Side-chain choices in a minibinder for an Amycolatopsis Asp23/Gls24 protein

The target is an Asp23/Gls24 family envelope stress response protein from Amycolatopsis, or possibly one domain of it. Its binding site consists of the edge of a beta strand, a neighboring helix and nearby loops.

Target sequence: MSLAAEVIEDRGRTTLEPRVVKKIAGHAAGEVPGVGSGAKVDATIDRESATLTVSLAVRYPESVARTTEAARAHVVARTAELTGLSVPKVDIVVTALQSEETGKRRVR

Starting sequence of the 70-residue minibinder: DPDVLRRIELELPPGVSATIFFLKSGKIRVIVRTVTPEYETNVEFEVDGDDPEAAAFIGNAIRDPVEAAQ

All structures and binding outcomes here are computed predictions, not measurements.

In the starting design, the binder's fourth strand pairs with the target, using the backbones of E40, N42 and E44 to hydrogen bond along target residues P88 to V94. The binder's helix meets target Y60, L97 and the stretch from S63 to R66. Each variant makes one substitution in the working design, meaning the best design so far, and is compared with it.

The predicted effect of D64N, in the binder's helix, is neutral. The aspartate hydrogen bonds to target S63, rests against A65 and forms a salt bridge with R66, whereas the uncharged asparagine holds no consistent contact. These polar interactions may contribute little net energy, since water competes for them. D64 stays.

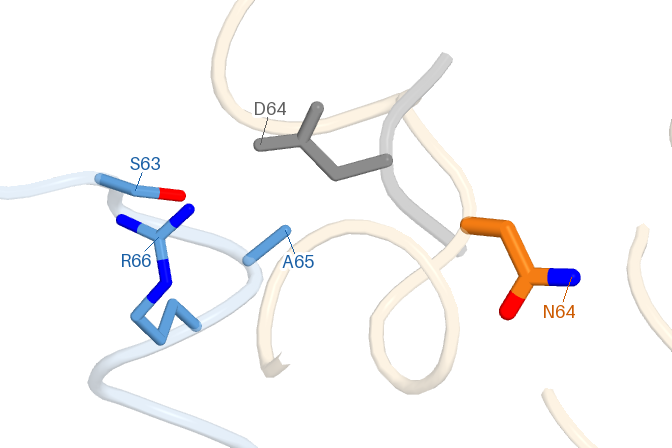
D64N beside target S63, A65 and R66, with the old side chain in gray, the new one in orange and target residues in blue. In every panel, a dashed line is a polar contact in that particular model; only those that persist from model to model count as bonds in the text.

For F57N, also in the helix, the bottom line is that predicted binding is essentially unaffected. Phenylalanine lies against target Y60 and L97, which the small, polar asparagine only grazes. Binder N42 also trades a backbone hydrogen bond with target V90 for one with D91. The aromatic ring appears dispensable, but the variant offers no gain and is set aside.

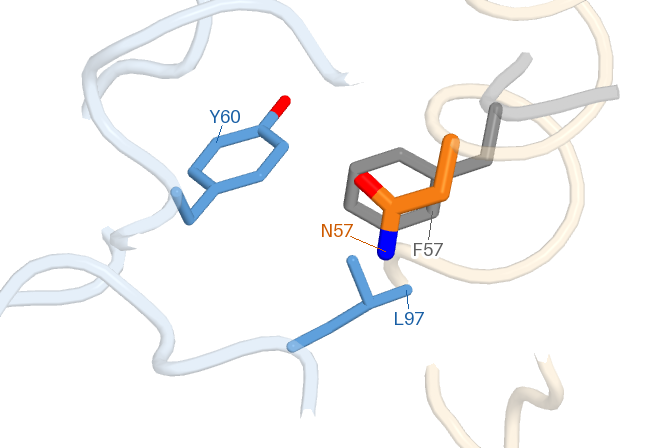
F57N with target Y60 and L97.

E40W, in the pairing strand, can be called a heavy loss for predicted binding. Glutamate makes backbone hydrogen bonds with target P88 and V90 and lies alongside K89. With tryptophan, the binder cannot be placed reliably on the target, so there are no new contacts to interpret. An acidic, flexible side chain plausibly suits the neighboring lysine better than a bulky ring does. E40 is retained.

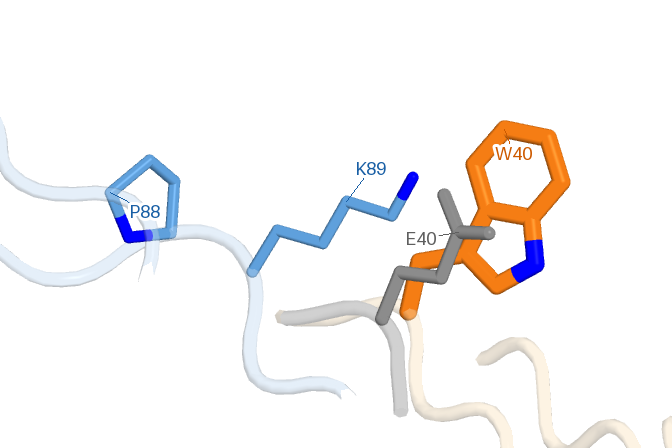
E40W with target P88 and K89.

If F57I is made, the binder is expected to bind the target better. Isoleucine keeps the contact with target L97, although in this model it gives up the one with Y60. A branched aliphatic group may fit against the leucine more comfortably than a ring, while supplying nonpolar surface that asparagine lacks. F57I enters the working design.

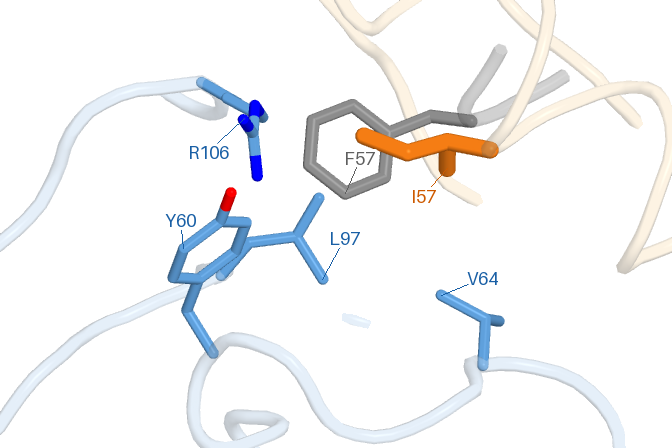
F57I among target Y60, V64, L97 and R106.

The computed effect of E44T on binding is positive. Both residues make the same backbone hydrogen bonds with target I92 and V94, so the contacts do not explain the gain. Threonine branches at its beta carbon and generally favors an extended backbone, which may help hold the strand in its pairing shape. E44T is carried forward.

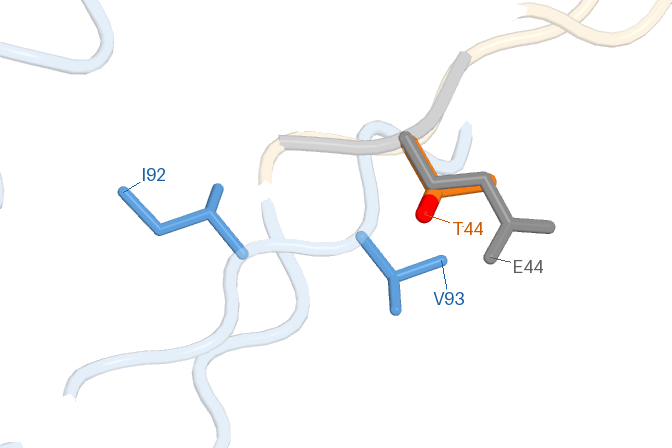
E44T across from target I92 and V93.

The net result of A61M, in the helix, is poorer predicted binding. Alanine sits against target V64. Methionine reaches both V64 and A65, and binder N42 gains a backbone hydrogen bond to target D91, but binder F45 loses its contact with V64. The longer side chain probably crowds a space that a methyl group already fills. A61 stays.

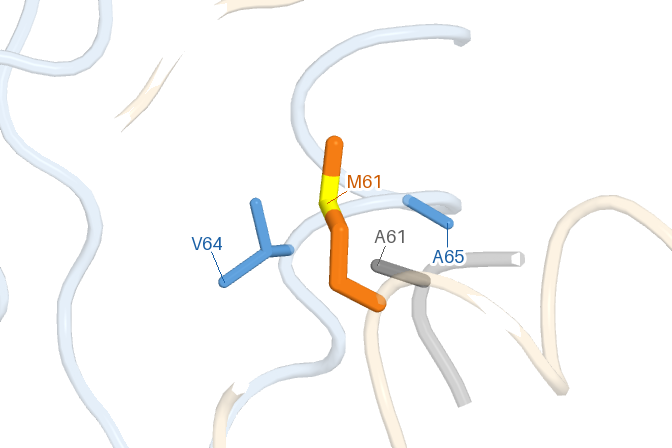
A61M with target V64 and A65.

A68I, near the end of the helix, counts as neutral for predicted binding. Alanine has no lasting contact with the target, whereas isoleucine lies across target A65, R66 and E69, and binder E67 gains a salt bridge with R66. The enlarged interface brings no clear benefit in this design, for reasons the contacts do not reveal, and the working design is unchanged.

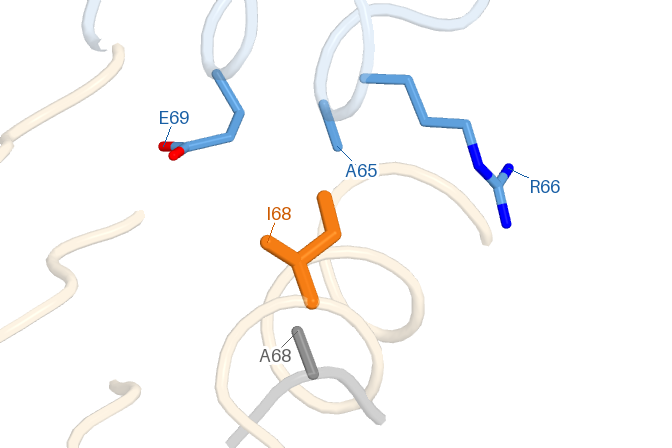
A68I with target A65, R66 and E69.

With T41Q in the pairing strand, the binder is predicted to bind the target worse. Threonine and glutamine both lean on target R72, so no lost contact accounts for the decline. One possibility is that the longer, more flexible glutamine supports the strand less well than a beta-branched residue. T41 is kept.

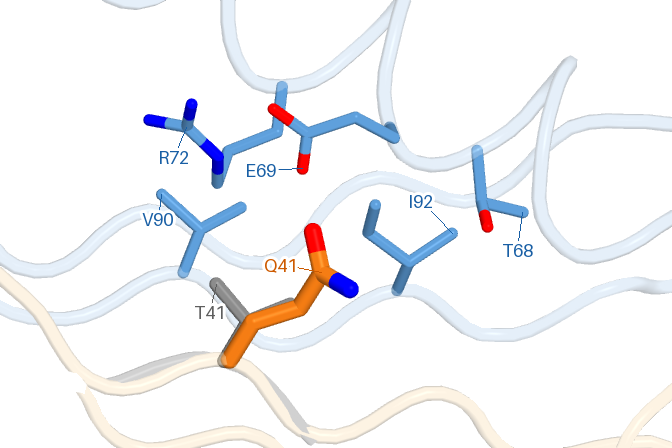
T41Q among target T68, E69, R72, V90 and I92.

The modelled effect of Y39F, in the same strand, is neutral. The substitution removes only the hydroxyl group, and the ring rests against target R72 before and after. Aromatic rings commonly associate with arginine, and the ring seems sufficient here. The working design keeps Y39.

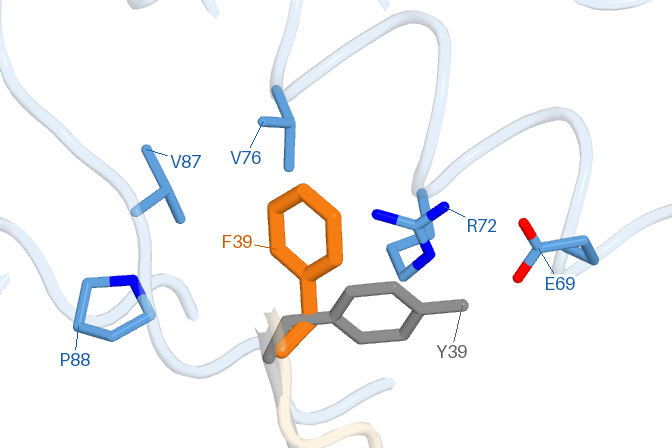
Y39F with target E69, R72, V76, V87 and P88.

For T41W, the bottom line is much poorer predicted binding. Where threonine touches only target R72, tryptophan also meets T68 and E69 on the target helix and V90 and I92 on the target strand. The large indole may wedge between these elements and strain the strand pairing, in which case the added contacts reflect crowding. T41 again stays.

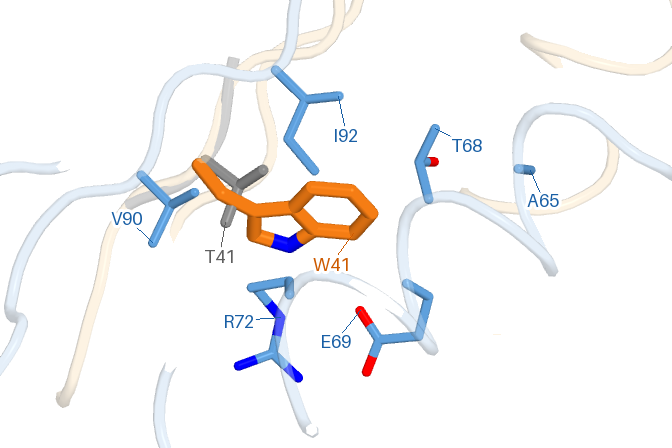
T41W among target A65, T68, E69, R72, V90 and I92.

A61Y can be called a loss for predicted binding. Tyrosine extends alanine's contact with target V64 to include A65, and binder N42 gains a backbone hydrogen bond to target D91. Binder F45 loses nothing this time, so its displacement cannot explain both this result and that of methionine. Excess bulk is the likelier shared cause, and alanine is retained.

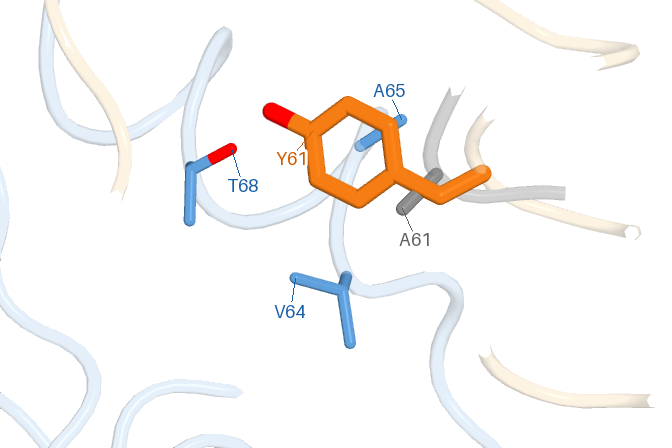
A61Y with target V64, A65 and T68.

If P65T is made in the helix, the binder is expected to bind the target better. Proline presses against target A65, which threonine only brushes, and binder D64 also loses its contact with that alanine. The gain therefore has no obvious source in the contacts. Removing the rigid proline ring may let this end of the helix settle more favorably. P65T joins the working design.

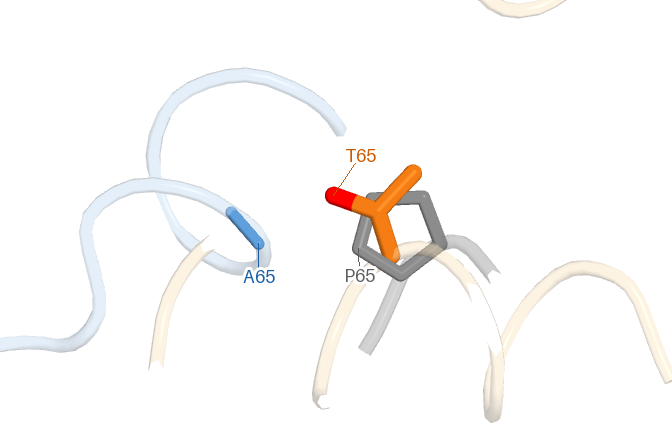
P65T beside target A65.

The effect of T41Q, now made alongside T65, is negative for predicted binding. Glutamine keeps threonine's contact with target R72 and adds a hydrogen bond to it, while binder Y39 loses the hydrogen bond it makes to R72 in the current working design. Glutamine has thus fared worse in two backgrounds, consistent with a preference for a compact, beta-branched residue. T41 remains.

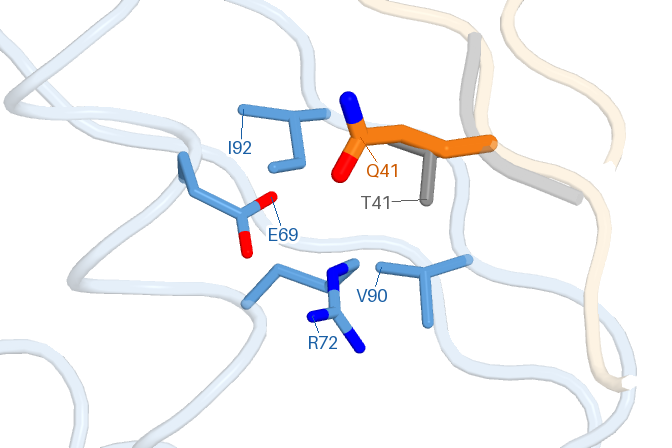
T41Q with target E69, R72, V90 and I92.

The net result of A61Q is weaker computed binding. Beyond alanine's contact with target V64, glutamine touches A65 and hydrogen bonds to its backbone, and binder N42 gains a backbone bond to target D91. However, binder F45 parts from target V64, and binder Y39 loses its hydrogen bond to target R72. Aliphatic, aromatic and polar replacements all fall short of alanine, which points to size as the problem. A61 is kept.

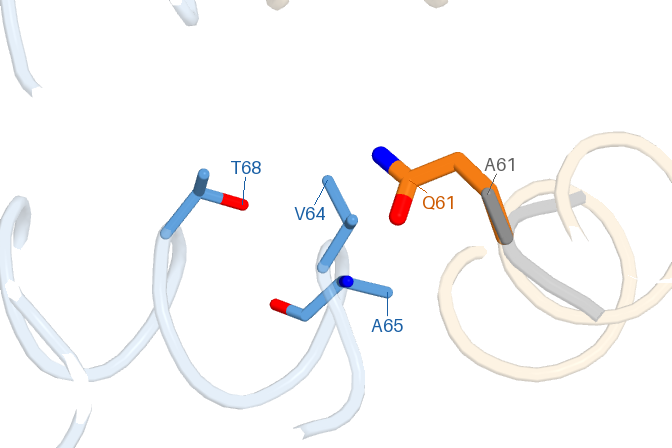
A61Q with target V64, A65 and T68.

A68I, made in the design that carries T65, counts as a win for predicted binding. As before, isoleucine reaches target A65, R66 and E69 where alanine has no stable contact, and binder E67 forms a salt bridge with R66. The gain comes despite loss of the hydrogen bond between binder Y39 and target R72. Only P65T distinguishes this background from the one in which A68I is neutral, so replacing the proline may allow the helix to profit from the added packing. A68I is carried forward.

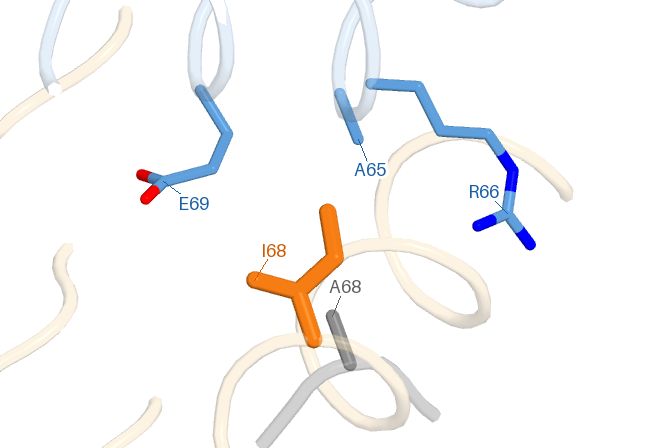
A68I beside target A65, R66 and E69.

With I57V, the binder is predicted to bind the target about equally well. In the current working design, isoleucine rests against both target Y60 and L97, and the shorter valine only skims them. Close packing here seems not to be essential, and the beta branching that both residues share may matter more than their reach. I57 stays.

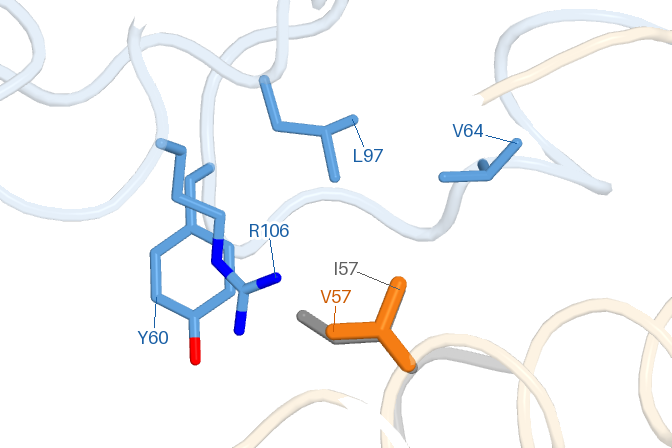
I57V among target Y60, V64, L97 and R106.

The predicted effect of E38L, in the loop before the pairing strand, is neutral. Glutamate and leucine each make only glancing contact with target P88. The position probably lies too far toward the rim for a change from charged to nonpolar to matter, and E38 is retained.

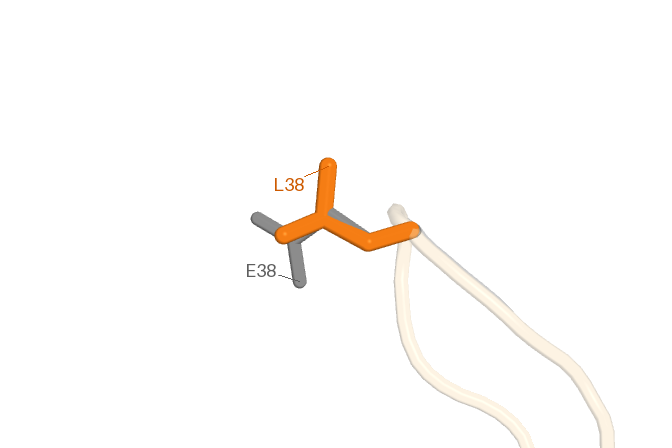
E38L, with no target residue near enough to be drawn.

The best design overall combines F57I, E44T, P65T and A68I. It is predicted to bind far better than the starting design, and its interface is modelled with confidence.

Final sequence: DPDVLRRIELELPPGVSATIFFLKSGKIRVIVRTVTPEYETNVTFEVDGDDPEAAAIIGNAIRDTVEIAQ

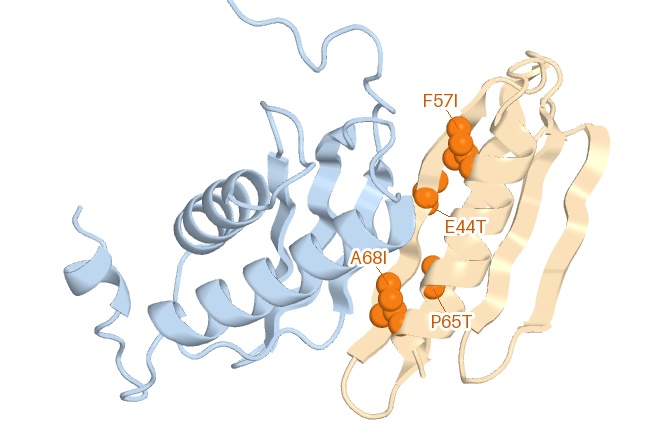
The final complex, with the target in pale blue, the binder in pale orange and side chains that differ from the start as orange spheres.

Against this target, the predictions favor a binder whose strand pairs with target P88 to V94 through the backbones of positions 40, 42 and 44. Side chains matter even where the backbone makes the bonds: threonine is preferred to glutamate at 44, and glutamate is far preferable to tryptophan at 40, beside target K89. Facing target R72, compact threonine is favored at 41, and either tyrosine or phenylalanine serves at 39. Binder N42 bonds to target D91, V43 meets target T68, and F45 covers target V64 and V94, although no variant tests these side chains.

On the binder's helix, the predictions favor a branched aliphatic residue at 57 near target Y60 and L97, a small alanine at 61 against target V64, and threonine over proline at 65. With that threonine present, isoleucine at 68 makes a useful contact with the target helix. Acidic binder residues complete the interface, E53 at target Y60 and D64 and E67 at target R66, though the charge at 64 appears dispensable in the starting design. The choices to avoid are tryptophan at 40 or 41, glutamine at 41 and large side chains at 61, even when they add contacts.